# Design review: a helical minibinder against a Rieske (2Fe-2S) protein

The target is a Rieske (2Fe-2S) protein from Alphaproteobacteria.

Target sequence: MTNWVKAALTKDVSDDSIQQLNINGCKVALYRCGEEYFATSDVCTHAYALLSDGWLDGYEIECPLHGARFDVRTGAALTSPAETALATYPVRVAGDAVEIDVTSAPSNPDAST

Starting binder sequence: SREEYRRYRIEQFIEEAKGMYEIFLRFLEKKYGGDKEKQRQLLRKFFRVVKKMLERLLRELYQ

Computed backbone of the complex, before any changes:
Amino acid sequence: MTNWVKAALTKDVSDDSIQQLNINGCKVALYRCGEEYFATSDVCTHAYALLSDGWLDGYEIECPLHGARFDVRTGAALTSPAETALATYPVRVAGDAVEIDVTSAPSNPDAST
Amino acid sequence: SREEYRRYRIEQFIEEAKGMYEIFLRFLEKKYGGDKEKQRQLLRKFFRVVKKMLERLLRELYQ
């Protein structure tokens, strides 16, 4: 069973933008790269910082604190100091809504749930 | 002392913010070199992020 939740309207998510979301107590970042949308945990795995506060270039999100970079499509850590991948979530466009499947979202409170 | 610890933490924050600014400037030049309006928009975001971090530090040190 999937658990799709409406995260945003497509008209409200501009190209190269990052939306900060809280879904079921989990901090989630939603990225728009051209006509593609991706979602990851919003918490940098290197240090407590929010990726939505960072810098998106193509498919790479750069943590604002120490410059760790991750691939938003896979969550892969691309540079030091990051070593651990970000959790990712499926994203779809349904009509004019961007939806995120939170079935695999950890219900672990990262101090927010 | 508590005053010495607060000073140390504030100095560490300043050094951290300098590093964040270097990361930000590199990104701006790489992706938005020549786009002054976008650079202004992102500079406002940068300072919002730094302000948020400072506010969190001050709550920790002075509560």

The structures and binding effects described here all come from computation; none has been measured.

## 1. I23L, F27L and K45P

The first design carried three mutations in the binder: I23L and F27L on helix 1, and K45P on helix 2. It was predicted to bind the target far less strongly than the parent, which here was the starting binder, so the parent stayed as it was.

In the parent, I23 sat against target residues E62, H66 and G67, while F27 covered W55, L56 and D57. K45 hydrogen-bonded to the backbone of S52 and G54 and lay against D53 and W55. The model found no trustworthy placement for the variant, so its new contacts cannot be read. Proline tends to disrupt a helix and cannot replace lysine's polar contacts, which may have contributed, but the three mutations were not separated.

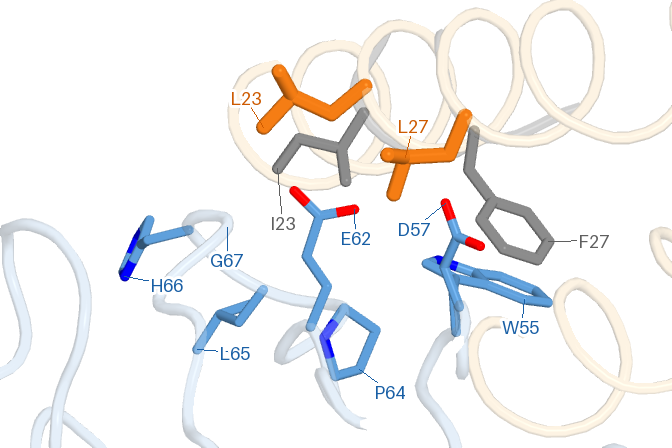
Close-up of I23L and F27L laid onto the parent's pose, with the old side chains gray, the new ones orange and target residues including W55, D57, E62 and H66 blue. Throughout, dashed lines are the polar contacts of just the one model drawn; the text counts only contacts that most of the models share.

## 2. K31E and K45E

This design replaced two binder lysines with glutamate, K31E on helix 1 and K45E on helix 2. Relative to the parent, it was predicted to be a far poorer binder of the target, and neither mutation was kept.

K31 had formed a salt bridge with the target's D16, hydrogen-bonded to the backbone of L56 and lain against D57. K45 had held the backbone of S52 and G54 beside D53. The variant's binding pose could not be predicted with confidence. A likely reason is charge: both glutamates would face acidic target residues where the parent offered positive ones.

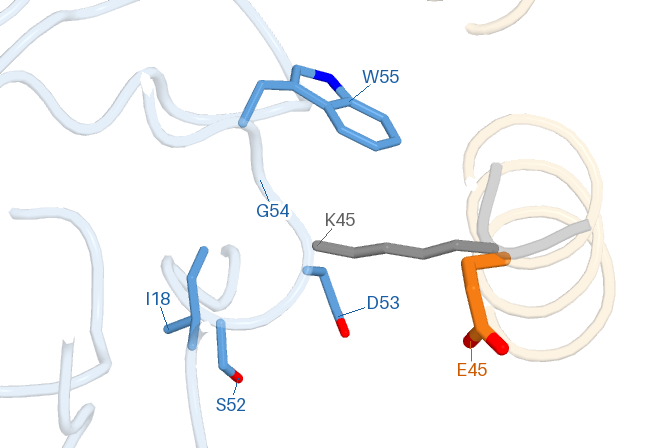
Close-up of K45E laid onto the parent's pose, with target residues I18, S52, D53, G54 and W55.

## 3. M20Y and K31R

Here M20Y and K31R were made together on helix 1. For the binder in complex with the target, the pair was predicted to be a strongly affinity-reducing change, and the parent carried on without it.

M20 had rested on the target's P64 and L65, and K31 had made its contacts with D16, L56 and D57. No reliable pose emerged for the variant. Arginine keeps lysine's positive charge, so loss of charge cannot be the explanation. Both new side chains are larger than the old ones, and a poor fit is possible, but the contacts do not show which mutation mattered.

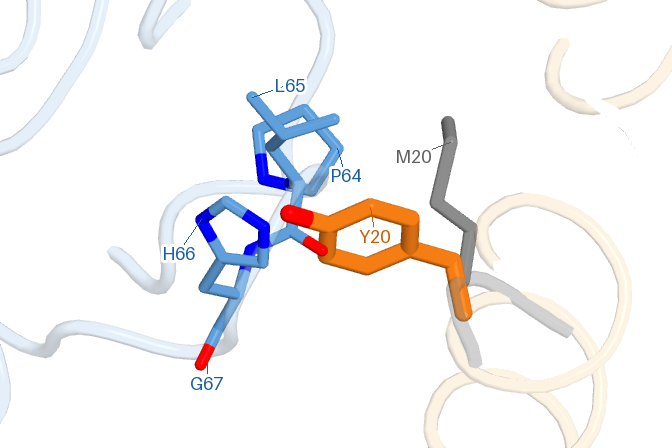
Close-up of M20Y laid onto the parent's pose, with target residues P64, L65, H66 and G67.

## 4. E16N and K30E

This design combined E16N with K30E, both on helix 1. Predicted recognition of the target was much poorer than in the parent, which remained the reference.

E16 had lain against the target's L65 and hydrogen-bonded to H66. K30 had formed a salt bridge with D57. Neither replacement could be assigned contacts, because the modelled complex was not dependable. K30E would set a negative charge against the acidic D57, a plausible source of the loss, though any share due to E16N remains unknown.

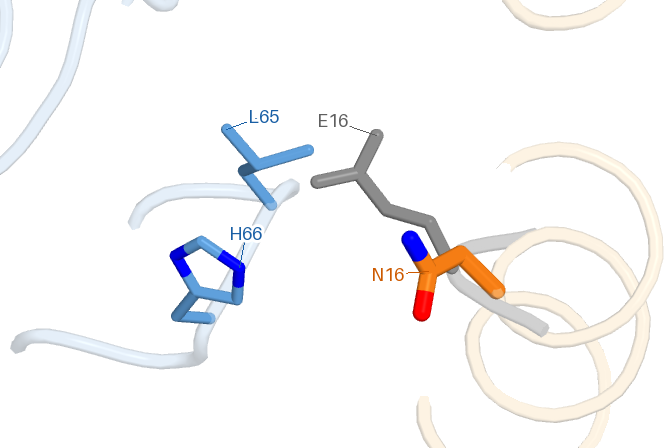
Close-up of E16N laid onto the parent's pose, with target residues L65 and H66.

## 5. F27W and K30L

The next pair was F27W and K30L, again on helix 1. With these mutations, the predicted association of the binder with the target seemed to deteriorate badly, and the parent was retained.

F27 had covered the target's W55, L56 and D57, with K30 bridging to D57 alongside it. The variant gave no pose worth interpreting. Leucine has no charge with which to answer D57, which may explain part of the drop. Tryptophan keeps an aromatic ring at position 27 but is bulkier than phenylalanine, and its separate effect was not isolated.

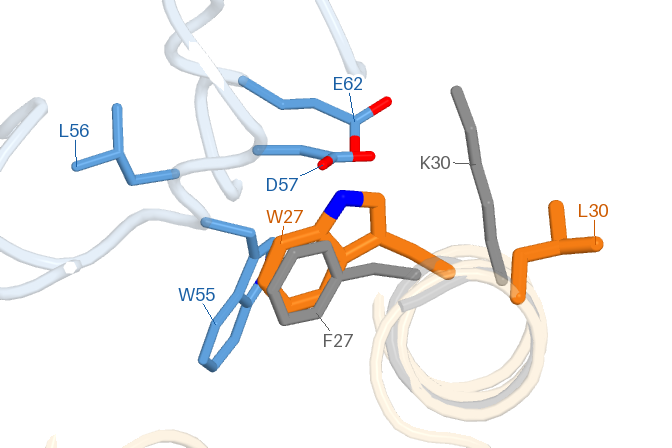
Close-up of F27W and K30L laid onto the parent's pose, with target residues W55, L56, D57 and E62.

## 6. I23V, F27Y and K52E

This design joined I23V and F27Y on helix 1 to K52E on helix 2. It was predicted to bind the target far less strongly than the parent, and all three mutations were dropped.

I23 had packed against the target's E62, H66 and G67, and F27 against W55, L56 and D57. K52 had formed a salt bridge with D53. The variant's position on the target was too uncertain to yield contacts. The clearest suspect is K52E, which would replace an attraction to D53 with a repulsion. The two milder changes on helix 1 cannot be cleared, however.

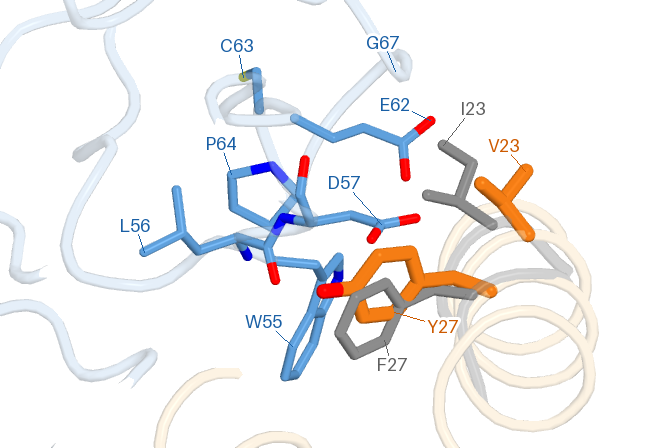
Close-up of F27Y and I23V laid onto the parent's pose, with target residues including W55, L56, D57, E62 and G67.

## 7. E16D, R26F and F46H

Three positions changed at once: E16D and R26F on helix 1, and F46H on helix 2. Relative to the parent, the result was predicted to be a far poorer binder of the target, and the starting binder remained the parent.

E16 had touched the target's L65 and hydrogen-bonded to H66, R26 had formed a salt bridge with E62, and F46 had packed on W55. The model could not place the variant convincingly. R26F gives up the charge that paired with E62, and this may have hurt, but the result does not separate it from the other two mutations.

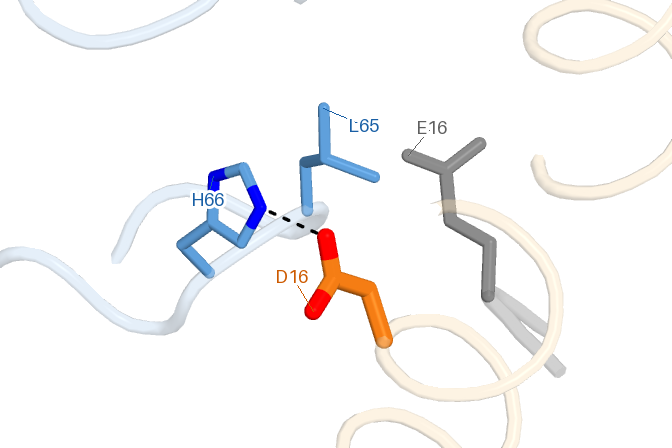
Close-up of E16D, with target residues L65 and H66.

## 8. E22R, K52R and M53R

This design introduced three arginines: E22R on helix 1, and K52R and M53R on helix 2. For the binder in complex with the target, it was predicted to be an affinity-enhancing change, and it became the new parent with all three mutations.

R52 kept the salt bridge with the target's D53 that K52 had made. M53 had made only slight contact with L65; R53 packed on L65 and hydrogen-bonded to the backbone of Y48. Position 22 had no steady target contact before or after. F27 lost its packing on D57. The new contacts at R53 may account for the gain, but the three mutations were not tested apart.

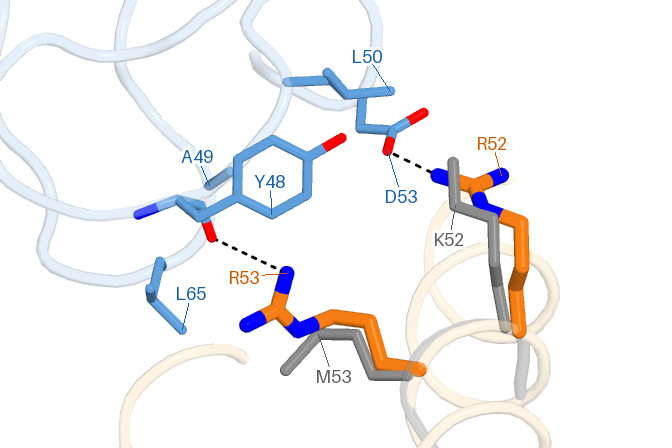
Close-up of M53R and K52R, with target residues Y48, A49, L50, D53 and L65.

## 9. E16D, K45A and V49A

Built on the new parent, this design carried E16D on helix 1 with K45A and V49A on helix 2. Predicted recognition of the target was much poorer, and the parent kept E16, K45 and V49.

In this parent, E16 packed on the target's L65. K45 still hydrogen-bonded to the backbone of S52 and G54 and lay against D53 and W55, and V49 packed on D53. No settled pose was available for the variant. Alanine is too short and nonpolar to stand in for K45's polar contacts, so that loss is a reasonable suspect, though not an isolated one.

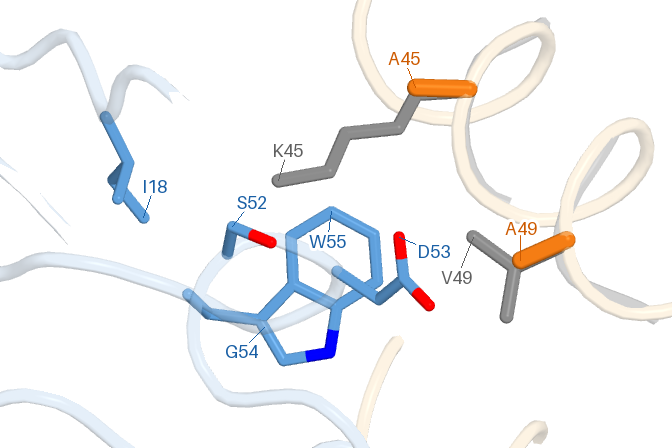
Close-up of K45A and V49A laid onto the parent's pose, with target residues I18, S52, D53, G54 and W55.

## 10. F24Y, K45E and F46V

F24Y on helix 1 was combined with K45E and F46V on helix 2. With these mutations, the predicted association with the target seemed to deteriorate badly, and the parent was left unchanged.

F24 and F46 had both packed on the target's W55, and K45 had reached the backbone on either side of D53. The prediction offered no firm interface for the variant. K45E would again bring a negative charge close to D53, which could weaken binding. F46V also removes an aromatic ring beside W55, so the loss cannot be assigned to one position.

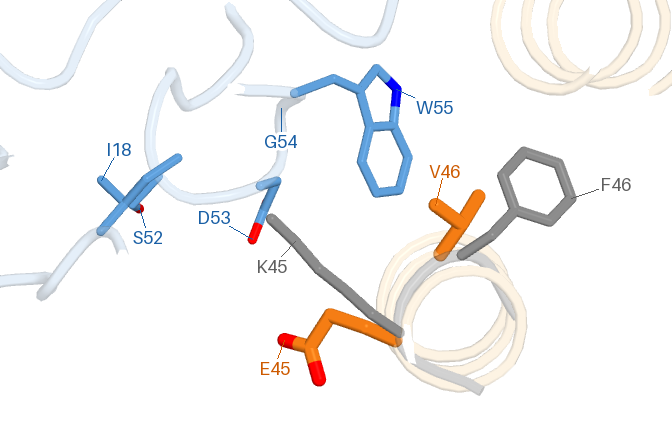
Close-up of K45E and F46V laid onto the parent's pose, with target residues I18, S52, D53, G54 and W55.

## 11. E16F, F24V and V49E

This design carried E16F and F24V on helix 1 and V49E on helix 2. It was predicted to bind the target far less strongly than the parent, which stayed in place.

E16 had packed on the target's L65, F24 on W55 and V49 on D53. The variant's contacts could not be established. V49E would put one acid next to another at D53, a likely penalty. The losses of F24's ring and E16's charge came in the same design, so their contributions stay unresolved.

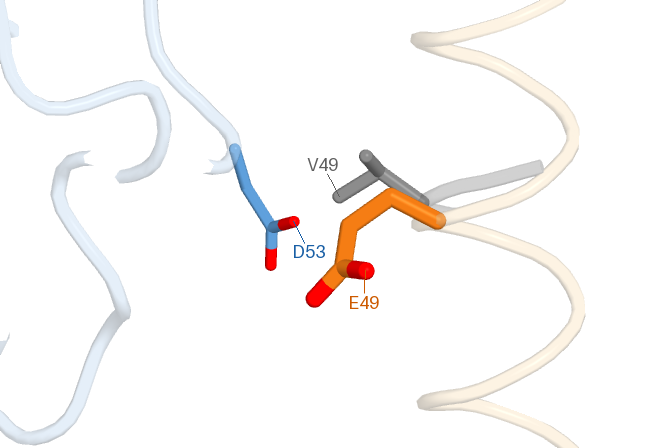
Close-up of V49E laid onto the parent's pose, with target residue D53.

## 12. E16D and R53M

Two mutations were made: E16D on helix 1, and R53M on helix 2, which restored the starting residue there. Relative to the parent, this was predicted to be an equivalent binder of the target, so the parent was kept with E16 and R53.

This complex could be read. D16 on the binder still packed on the target's L65, just as E16 had. M53 lost the hydrogen bond to the backbone of Y48 and made only light contact with L65. The arginine's extra contacts may therefore contribute little, unless E16D offset their loss.

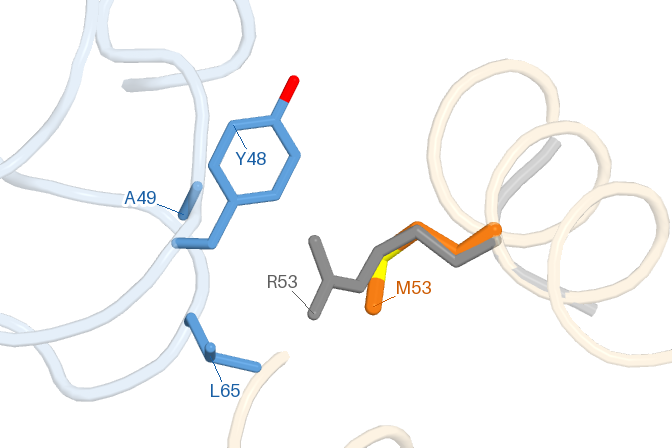
Close-up of R53M, with target residues Y48, A49 and L65.

## 13. K30Y and K31L

Two neighboring lysines on helix 1 were replaced, by K30Y and K31L. For the binder in complex with the target, this was predicted to be a strongly affinity-reducing change, and both lysines stayed in the parent.

K30 had formed a salt bridge with the target's D57. K31 had formed one with D16, hydrogen-bonded to the backbone of L56 and packed on D57. The variant had no pose that could be trusted. Removing two positive charges from an acidic stretch of the target is a plausible cause, but the mutations were tested only together.

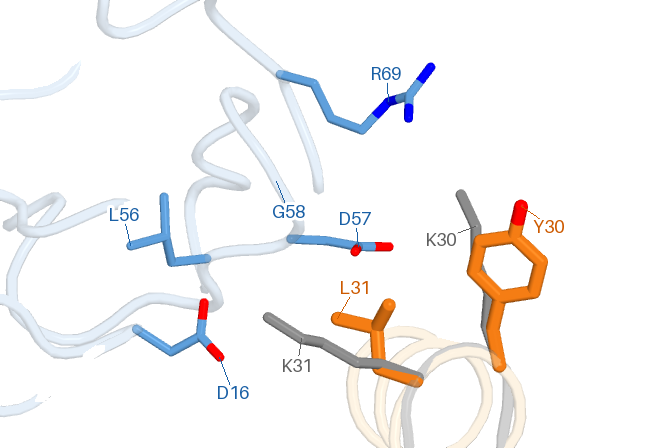
Close-up of K30Y and K31L laid onto the parent's pose, with target residues D16, L56, D57, G58 and R69.

## 14. K31E, Y32F and R53F

This design set K31E and Y32F on helix 1 beside R53F on helix 2. Predicted recognition of the target was much poorer than in the parent, and none of the three was carried forward.

K31 had made its charged and polar contacts with D16, L56 and D57 of the target. Y32 had only brushed D16, while R53 had packed on L65 and hydrogen-bonded to the backbone of Y48. The model left the variant without a credible placement. K31E would turn attraction to D16 into repulsion, making it the readiest explanation. The design says little about R53F by itself.

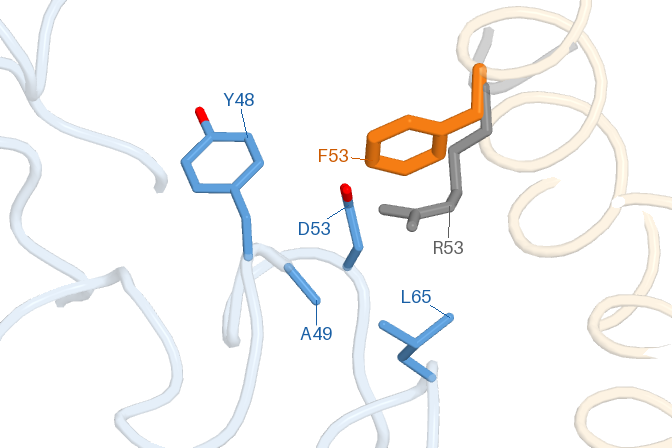
Close-up of R53F laid onto the parent's pose, with target residues Y48, A49, D53 and L65.

## 15. V49K and R53L

Both mutations in this design, V49K and R53L, were on helix 2. With them, the predicted association with the target seemed to deteriorate badly, and the parent kept V49 and R53.

V49 had packed on the target's D53, and R53 had contacted L65 and the backbone of Y48. No interface could be read with confidence for the variant. The contacts do not explain the size of the loss: a lysine near D53 would not be expected to suffer from charge repulsion there, and R53M had earlier been tolerated alongside E16D.

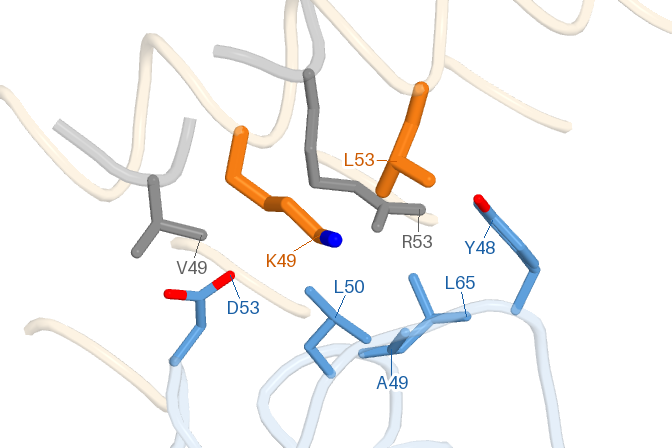
Close-up of R53L and V49K, with target residues Y48, A49, L50, D53 and L65.

## 16. R52K and R53F

R52K restored the starting lysine on helix 2, and R53F changed the residue beside it. The design was predicted to bind the target more strongly than the parent, and it became the new parent, still carrying E22R.

K52 kept the salt bridge with the target's D53 and also packed on it. F53 gave up R53's hydrogen bond to the backbone of Y48 but packed on A49 and L65. Elsewhere, F27 regained its contact with D57, V49 gained one with P64, and R56 hydrogen-bonded to the backbone of Y48. E16 lost its packing on L65. The nonpolar F53 probably suits A49 and L65, although R52K came with it.

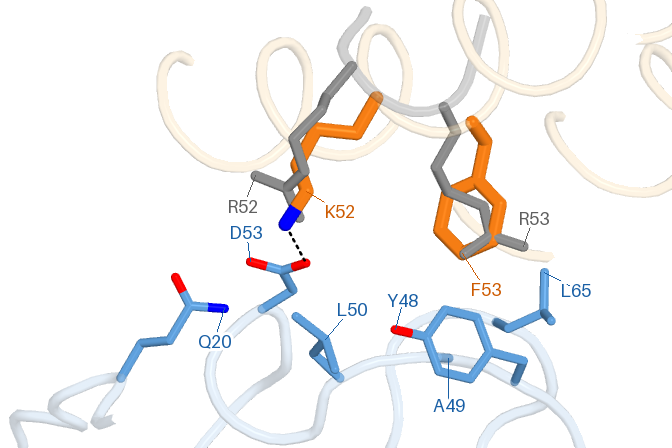
Close-up of R53F and R52K, with target residues including Y48, A49, D53 and L65.

## 17. I23M, F27M and K31R

This design placed I23M, F27M and K31R together on helix 1. Relative to the parent, it was predicted to be a far poorer binder of the target, and the parent stood.

I23 had packed on the target's E62, H66 and G67, F27 on W55, L56 and D57, and K31 had made its contacts with D16, L56 and D57. The variant could not be docked with any certainty. F27M removes the aromatic ring that faced W55, which may matter, but K31R and I23M could also have contributed.

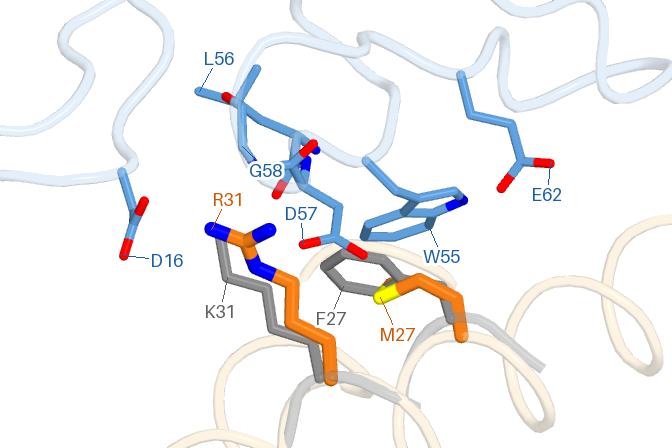
Close-up of K31R and F27M laid onto the parent's pose, with target residues including D16, W55, L56 and D57.

## The best design

The best design overall was the one from trial 16, predicted to bind better than the starting binder. It differs from the start by E22R and M53F; position 52 is lysine again.

Final binder sequence: SREEYRRYRIEQFIEEAKGMYRIFLRFLEKKYGGDKEKQRQLLRKFFRVVKKFLERLLRELYQ

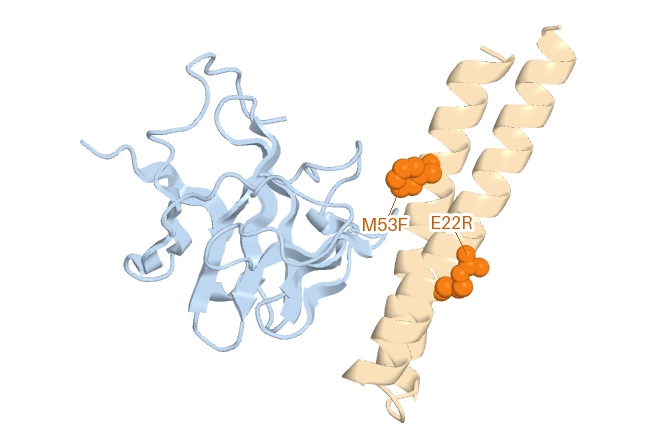
The whole final complex, with the target pale blue, the binder pale orange and the side chains that differ from the start shown as orange spheres.

## What this target wants from a binder

The predictions favor a nonpolar core flanked by positive charge. F24, F27 and F46 of the binder gather around the target's W55, and I23 packs on E62, H66 and G67. Every replacement tried at these four positions fell in a design with a large predicted loss, including conservative ones such as F27Y and I23V. Each had company, so keeping the original residues is the cautious choice rather than a proven need.

Lysines suit the acidic edge. K30 pairs with D57, K31 with D16, and K45 holds the backbone around D53. No substitute at any of them survived, and even K31R appeared only in failing designs, so positive charge alone may not be enough at position 31. At position 52, lysine and arginine both keep the salt bridge with D53, whereas glutamate appeared only in a poor design. Acidic residues facing D16, D53 or D57 are best avoided.

Position 49 favors valine: alanine, glutamate and lysine all came with large losses, though never alone. Position 53 is more forgiving. Methionine, arginine and phenylalanine all occur in designs with readable interfaces, and phenylalanine, resting on A49 and L65, is in the best one. Position 16 tolerated aspartate in one design, and its contact with L65 is absent from the best. E22R was carried along without a steady contact, so its value remains open.

The most useful next step would be to test single mutations, above all M53F and E22R separately, since most of these lessons rest on combinations.